The target is a pyridoxamine 5'-phosphate oxidase family protein from Kocuria, possibly a single domain of it. Its binding site combines a glutamate-rich helix with neighboring strands and loops.

Target sequence: MDKDILHPDPMPEHDEPQDQAPAEPLSDEQCWELLGESRFGRLGTRDGDEIEITPVNFIADDGKLYFRSARGSKLLRLTLYSQVAFEVDHVAGGQAWSVIVRGHARTLTDPKDLERFERLDLRPWLDTMKLEVVEIDPYKVTGRRFSLQG

Starting nanobody (VHH) sequence: DVQLVESGGGLVQPGGSLRLSCAASGFTFSIYAMGWFRQAPGKEREFIGAISRRGSNSYYAISERGRFTISRDNSKNTLYLQMNSLRPEDTAVYYCAATRNGFHDLENQENIDYWGQGTLVTVSS

A model of the two together, with the target as the first chain:
Amino acid sequence: MDKDILHPDPMPEHDEPQDQAPAEPLSDEQCWELLGESRFGRLGTRDGDEIEITPVNFIADDGKLYFRSARGSKLLRLTLYSQVAFEVDHVAGGQAWSVIVRGHARTLTDPKDLERFERLDLRPWLDTMKLEVVEIDPYKVTGRRFSLQG
Amino acid sequence: DVQLVESGGGLVQPGGSLRLSCAASGFTFSIYAMGWFRQAPGKEREFIGAISRRGSNSYYAISERGRFTISRDNSKNTLYLQMNSLRPEDTAVYYCAATRNGFHDLENQENIDYWGQGTLVTVSS
């Protein structure tokens, strides 16, 4: 009478509402142009089982992202030698876009790299802090555009 | 001496199409974001849309969504506005604009570095 009922696999993932909204995928060229015109984003890091989101000022250059982080900070510790996510978005003119970058972070220490970075127009908001320069080397970039009226 | 010169305006019947051009000279076109504005008689100048420096991204005022298309050709230093399904309320002087700021900043007229002189579009039977 009783059969061992194998518990079925988890239900198929439902369609995400934002993936079904009037969203348009962005090309790599579109994503990098938007990143290049932006200076503010959100860094996603992992702290054990927790996900942390930290706003940062950044600059995009030559296929990479750069930001400053205080030496010895929790943020710097969580970004080094690990995978990170970075998100930039904007809302204007009845449209919104979002670009997500996944990459690996490292601190710049080579004087040649630091000299090139100093030519970039990225200013720290506190000049009195000792800051490290962090480079994010992307392995995946995805973007979407949303229409607010359709 | 910077110049933005619009052309392609004129008289068109309702439902018709026009393509405006904006020829740029006297500056490095490719490092400027560009946009279009219009001003109907007795109204304030109104934003139509903007396009990024390389032309990869554009956005439009909500009211113009779907009828107008902005494009640019950096090899010819020229900005374009394709207008379809024209209506009498589209009658206005159309201006191109340029900024060194990001193309999202074009909606704020205080961020505009250069303005064109305008071209008149009249939509009437």
């Amino acid at each position: 009478m009783d059969k061992d009922i194998l518990h079925p696999d988890p239900m198929p993932e439902h369609d995400e509402p934002q993936d079904q909204a009037p969203a348009e995928p962005l090309s790599d060229e579109q994503c990098w142009e938007l990143l290049g015109e932006s200076r503010f984003g959100r860094l996603g890091t992992r702290d054990g089982d927790e996900i942390e989101i930290t706003p940062v000022n950044f600059i995009a250059d030559d296929g990479k992202l750069y930001f400053r982080s205080a030496r010895g900070s929790k943020l710097l510790r969580l970004t080094l030698y690990s995978q990170v996510a970075f998100e930039v978005d904007h809302v204007a003119g009845g449209q919104a876009w979002s670009v997500i970058v996944r990459g690996h972070a490292r601190t710049l220490t080579d004087p040649k790299d630091l000299e090139r970075f100093e030519r970039l127009d990225l200013r720290p908001w506190l000049d009195t802090m000792k800051l490290e320069v962090v480079e994010i080397d992307p392995y995946k970039v995805t973007g979407r555009r949303f229409s607010l009226q359709g | 001496d910077v110049q933005l010169v619009e052309s392609g305006g004129g008289l068109v019947q309702p439902g018709g199409s026009l393509r405006l051009s904006c020829a740029a000279s006297g500056f490095t076109f490719s490092i400027y974001a560009m946009g279009w504005f219009r001003q109907a008689p007795g109204k304030e100048r109104e934003f139509i849309g903007a396009i990024s420096r390389r032309g990869s991204n554009s956005y439009y005022a909500i009211s113009e969504r779907g009828r107008f298309t902005i494009s640019r050709d950096n090899s010819k230093n020229t900005l374009y506005l394709q207008m379809n399904s024209l209506r009498p309320e589209d009658t206005a002087v159309y201006y191109c604009a340029a900024t060194r700021n990001g193309f999202h900043d074009l909606e704020n007229q205080e961020n505009i570095d250069y303005w064109g002189q305008g071209t008149l579009v009249t939509v009437s039977s």

All structures and changes in binding described here are computed, and none has been checked by experiment. Residues are numbered sequentially along each chain, not by an antibody scheme. Every mutation is made in the binder, on the best design so far, called the parent.

Trial 1 combines Ser56→Thr in CDR2 with His104→Ser in CDR3. Ser56 lies against Glu29, Gln30 and Glu33 of the target helix and hydrogen-bonds to the glutamates, while His104 rests on the target's strand residues His90 and Trp97. Predicted binding is weaker. The variant cannot be placed reliably, and the effect of branching at 56 cannot be separated from that of losing the ring at 104.

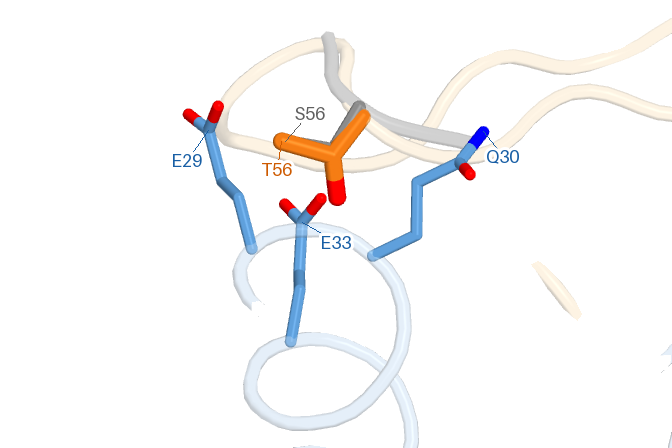
Ser56→Thr is overlaid on the parent's pose, with the old side chain gray, the new one orange, and target Glu29, Gln30 and Glu33 blue. Dashes in these pictures mark polar contacts in a single prediction; the text counts only contacts that most of the models share.

Trial 2 makes Phe103→Leu in CDR3, where the phenyl ring leans on the target helix at Leu34 and Glu37. Computed binding goes down. The new contacts are uncertain, but leucine is also hydrophobic, so the ring's size or flatness may matter.

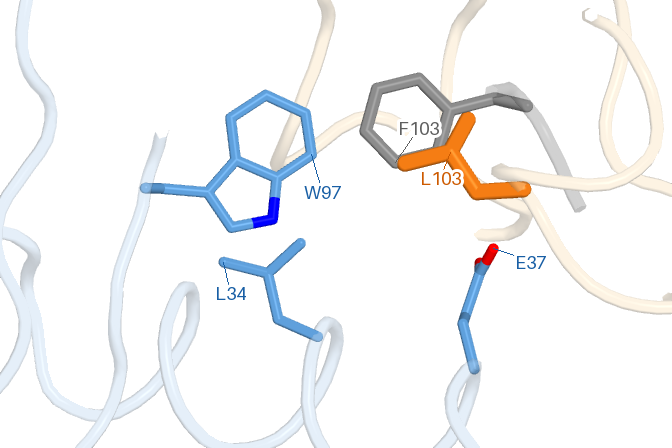
Phe103→Leu is shown with target Leu34, Glu37 and Trp97.

Trial 3, Ser56→His, replaces the hydroxyl that bonds to target Glu29 and Glu33. The variant ranks about level with the parent and is not kept. Histidine retains the packing and backbone hydrogen bonds but not those of the side chain. Elsewhere, binder Asn57 gains a backbone bond to target Glu33 and binder Arg65 loses its bond to target Ser147, so gains and losses may cancel.

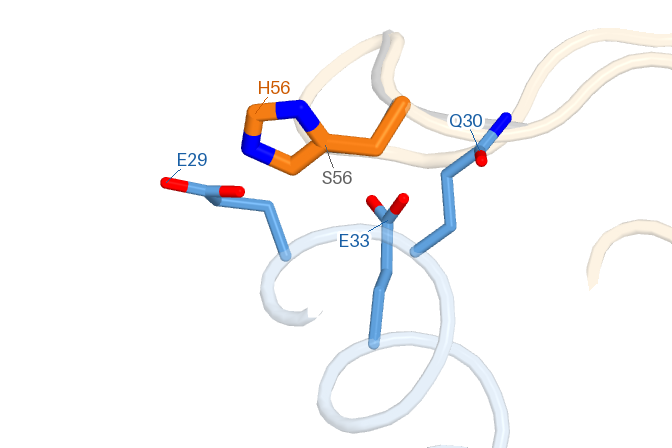
Ser56→His appears beside target Glu29, Gln30 and Glu33, with the parent overlaid on the new pose.

Trial 4 introduces Gly102→Arg at a CDR3 position that only grazes target Glu37. Predicted affinity is essentially unchanged, and the parent stays. Arginine lies against Glu37 without forming a salt bridge, which may be why the complementary charge adds little.

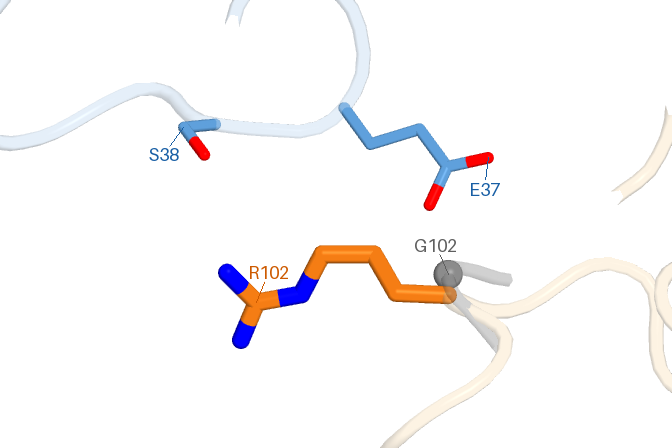
Gly102→Arg is shown with target Glu37 and Ser38.

Trial 5 tests Arg53→His in CDR2. The arginine forms a salt bridge with target Glu37 and a backbone hydrogen bond with Glu33. Computed binding goes down sharply. No dependable pose emerges, but histidine, shorter and mostly uncharged, probably cannot maintain the salt bridge.

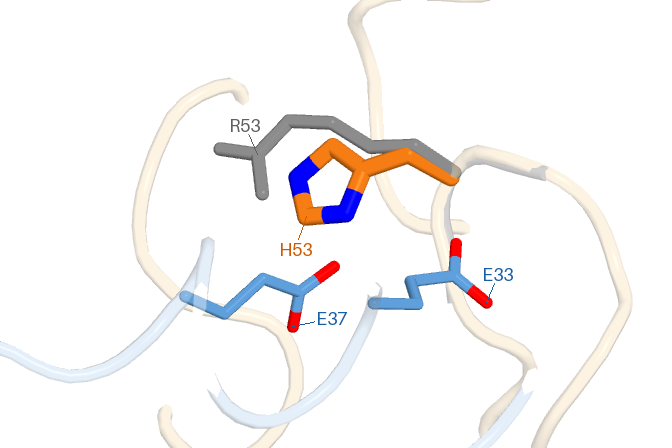
Arg53→His is overlaid on the parent's pose near target Glu33 and Glu37.

Trial 6 makes His104→Phe, exchanging the ring that touches target His90 and hydrogen-bonds to Trp97. The variant ranks far lower. Its placement is unresolved, though phenylalanine's inability to make that hydrogen bond may be costly in this parent.

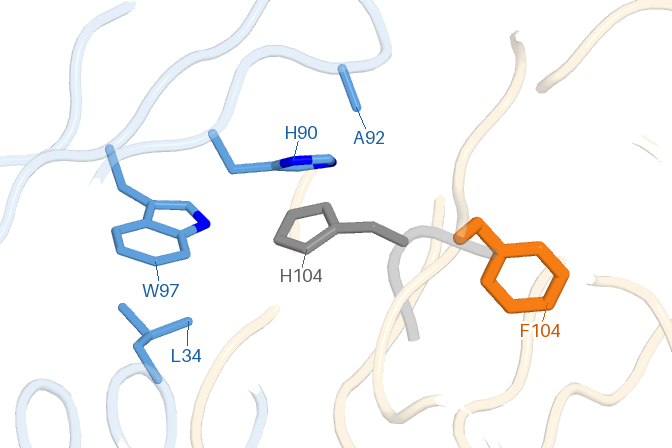
His104→Phe is shown with target Leu34, His90, Ala92 and Trp97.

Trial 7 pairs Ser56→Asp, beside target Glu29 and Glu33, with His104→Gly, at the contact with His90 and Trp97. The pair is expected to hurt binding. Without a trustworthy structure, repulsion between aspartate and the glutamates and loss of the ring's packing are both plausible causes.

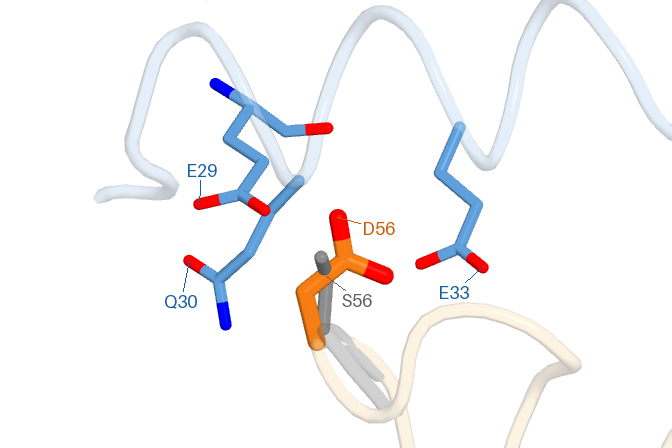
Ser56→Asp is overlaid on the parent's pose near target Glu29, Gln30 and Glu33.

Trial 8 combines Ser56→Thr with Asn57→Asp. Both original residues meet the target helix, where Asn57 touches Gln30 and Leu34 and hydrogen-bonds to Glu33 and the Gln30 backbone, as well as to strand residue Arg145. Predicted affinity is lower. The pose is uncertain; a negative charge near Glu33 may be unfavorable, but threonine could also contribute.

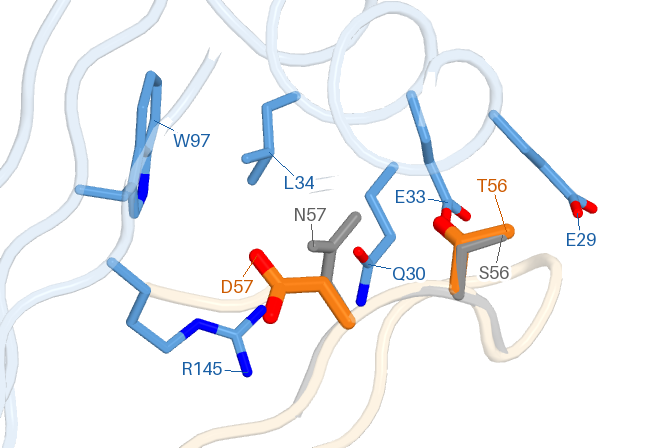
Ser56→Thr and Asn57→Asp are overlaid on the parent's pose among target Glu29, Gln30, Glu33, Leu34, Trp97 and Arg145.

Trial 9, His104→Glu, returns to the ring resting on target His90 and Trp97. Predicted binding is weaker. No new contacts can be assigned with confidence, but glutamate gives up aromatic packing and may be repelled by nearby target Glu37.

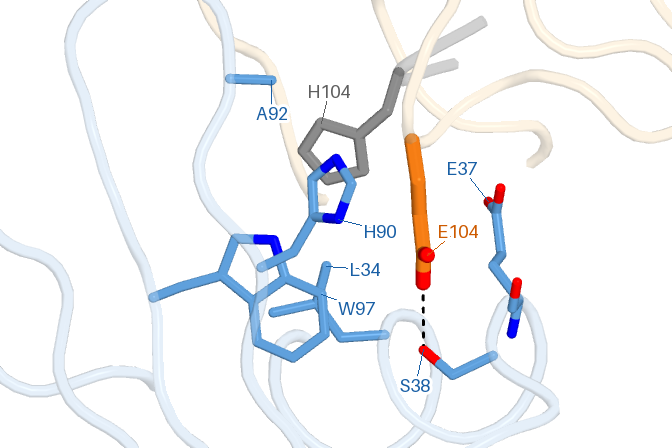
His104→Glu is shown with target Leu34, Glu37, His90 and Trp97.

Trial 10 makes Ser56→Arg, at the close contact with target Glu29, Gln30 and Glu33. Computed binding goes down. The variant has no reliable pose. Its charge should suit the glutamates, so the long side chain may simply fit poorly.

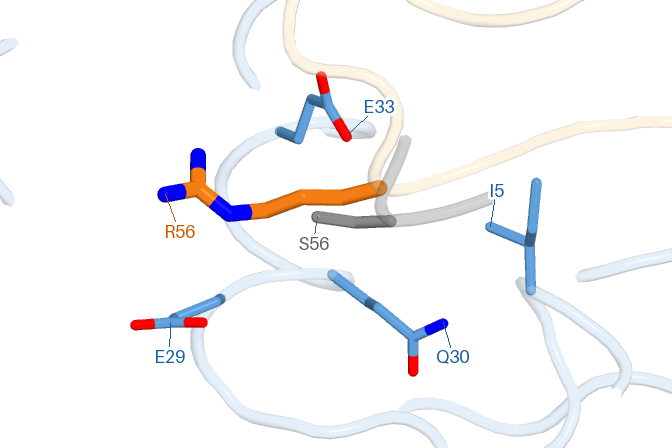
Ser56→Arg is shown with target Ile5, Glu29, Gln30 and Glu33.

Trial 11 introduces Asn57→Leu, replacing the amide that bonds to target Gln30, Glu33 and Arg145. Predicted binding is stronger, and this variant becomes the parent. Leucine gives up those bonds and nestles against Gln30, Glu33 and Leu34. Binder Arg53 gains packing and a backbone bond with target Glu37, and binder Gly55 a backbone bond with Glu33, although Ser56 loses some of its hold on the helix. A nonpolar side chain apparently suits the surface formed by Leu34 and its neighbors' methylene groups.

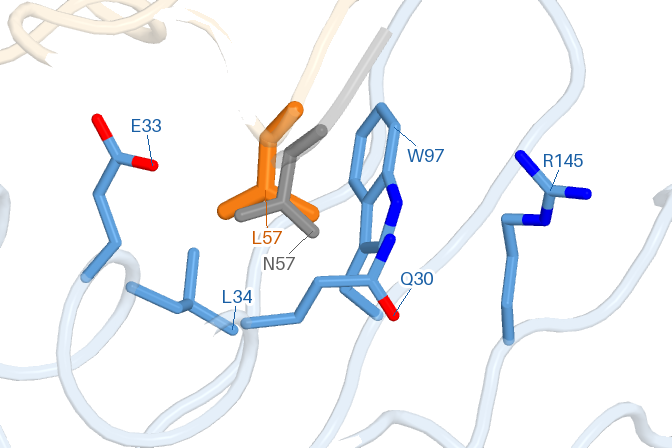
Asn57→Leu is shown with target Gln30, Glu33, Leu34, Trp97 and Arg145.

Trial 12 combines Gly55→Pro with Ser56→His. Gly55 makes a backbone bond to target Glu33, while Ser56 touches Glu29 and bonds to Gln30 and Glu33. Predicted affinity is much lower. The variant cannot be positioned reliably. Proline lacks a backbone NH and restricts the loop's shape, making it a plausible cause, though it is not tested alone.

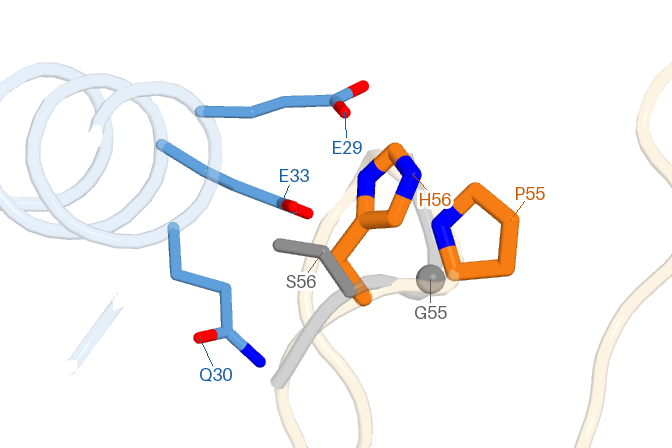
Gly55→Pro and Ser56→His are shown with target Glu29, Gln30 and Glu33.

Trial 13 pairs Ser56→His with His104→Phe. Ser56 sits on the target helix as before, and in this parent His104 touches and hydrogen-bonds to target His90. Computed binding goes up, and both mutations are carried forward. The binder shifts: His56 lies across target Glu29, Gln30 and Glu33, and binder Phe103 reaches His90, while Phe104 has no steady contact and some backbone bonds to the helix disappear. Neither mutation is predicted to help the starting design alone, so the gain may depend on their pairing, on Leu57, or on both.

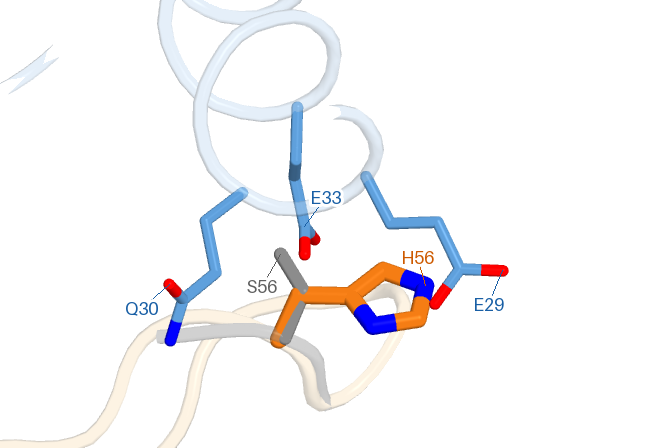
Ser56→His appears beside target Glu29, Gln30 and Glu33, with the earlier binder overlaid on the new pose.

Trial 14, Arg53→Gly, removes the side chain that lies along target Glu37 and forms a salt bridge with it. The variant ranks far lower. Glycine only brushes Glu33 and Glu37, supporting the inference that the charge pair anchors CDR2.

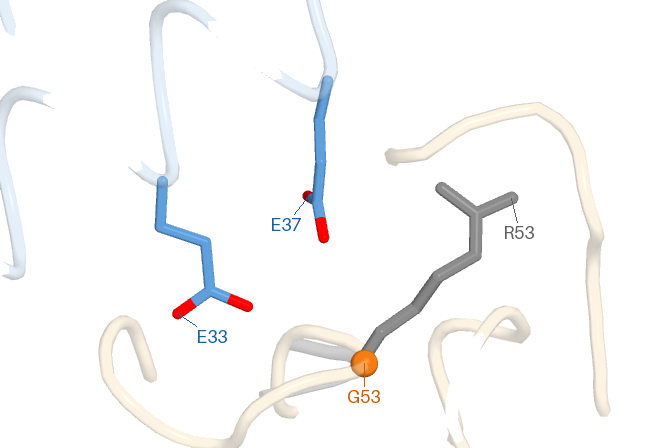
Arg53→Gly is shown with target Glu33 and Glu37.

Trial 15 makes Asn101→Gly at a CDR3 position with no lasting target contact. The mutation is expected to help binding and joins the parent. Glycine makes no steady contact either, but the pose moves and binder Phe104 settles onto target His90 and Trp97. Binder Phe103 leaves those residues, and Arg53 loses packing on Glu37 while keeping its salt bridge. The benefit is probably indirect, with glycine allowing the loop a different shape.

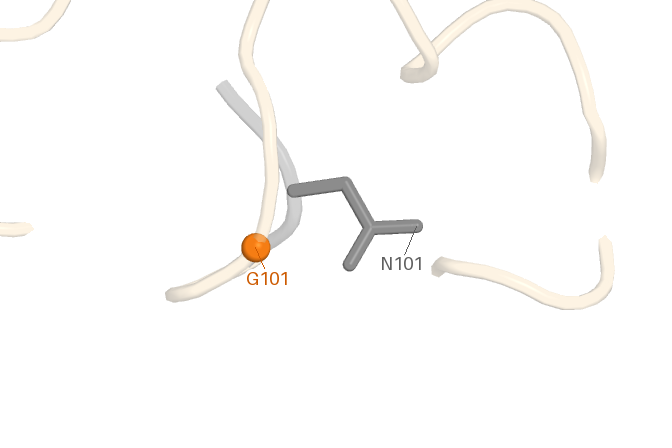
Asn101→Gly is shown with no target residue near enough to draw.

Trial 16 combines Arg53→Asn with Phe104→Tyr. Arg53 pairs with target Glu37, and Phe104 contacts Leu34, Glu37, His90 and Trp97. Predicted binding is much weaker, so the parent stands. Asparagine offers Glu37 a hydrogen bond in place of the salt bridge, tyrosine loses contact with Leu34, and binder Phe103 comes away from Glu37. The lost charge fits the other results at 53, but tyrosine may share responsibility.

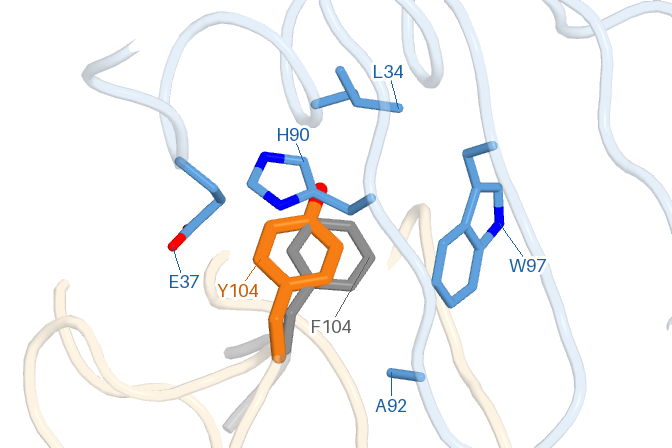
Phe104→Tyr is shown with target Leu34, Glu37, His90, Ala92 and Trp97.

The best design comes from trial 15 and carries Ser56→His, Asn57→Leu, Asn101→Gly and His104→Phe. It ranks far higher than the start, and its interface is predicted with moderate confidence.

Final sequence: DVQLVESGGGLVQPGGSLRLSCAASGFTFSIYAMGWFRQAPGKEREFIGAISRRGHLSYYAISERGRFTISRDNSKNTLYLQMNSLRPEDTAVYYCAATRGGFFDLENQENIDYWGQGTLVTVSS

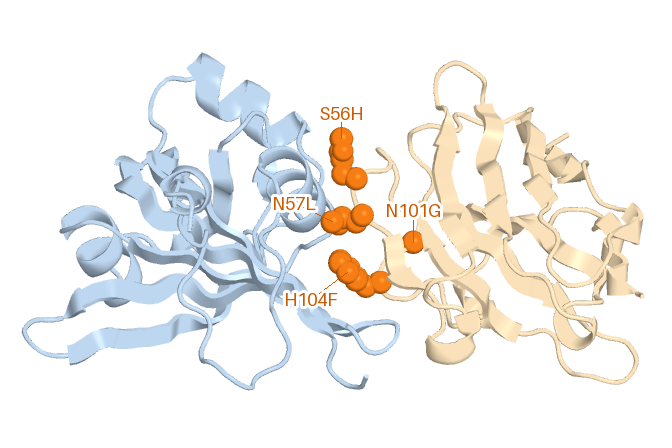
The final complex shows the target in pale blue and the binder in pale orange, with side chains that differ from the start as orange spheres.

The predictions favor a binder whose CDR2 grips the target's acidic helix. Arginine at 53 supplies a long, positive side chain for target Glu37, while binder Ser52 and backbone contacts at 53, 54 and 56 hydrogen-bond to Glu33. Leucine at 57 covers the patch around target Leu34, and histidine fits beside it at 56. In CDR3, the favored arrangement has phenylalanine at 103 against Glu37, glycine at 101, and phenylalanine at 104 spanning the helix and the target's His90 and Trp97. That last choice is supported only alongside His56 and Leu57. Binder Tyr59, Ile62 and Arg65 extend the interface over the strands and loops, but their importance is untested.

The predictions argue most consistently against replacing Arg53. They also disfavor leucine at 103, arginine at 56 and glutamate at 104. On the weaker evidence of paired mutations, they discourage proline at 55, threonine at 56, aspartate at 56 or 57, and tyrosine or very small residues at 104.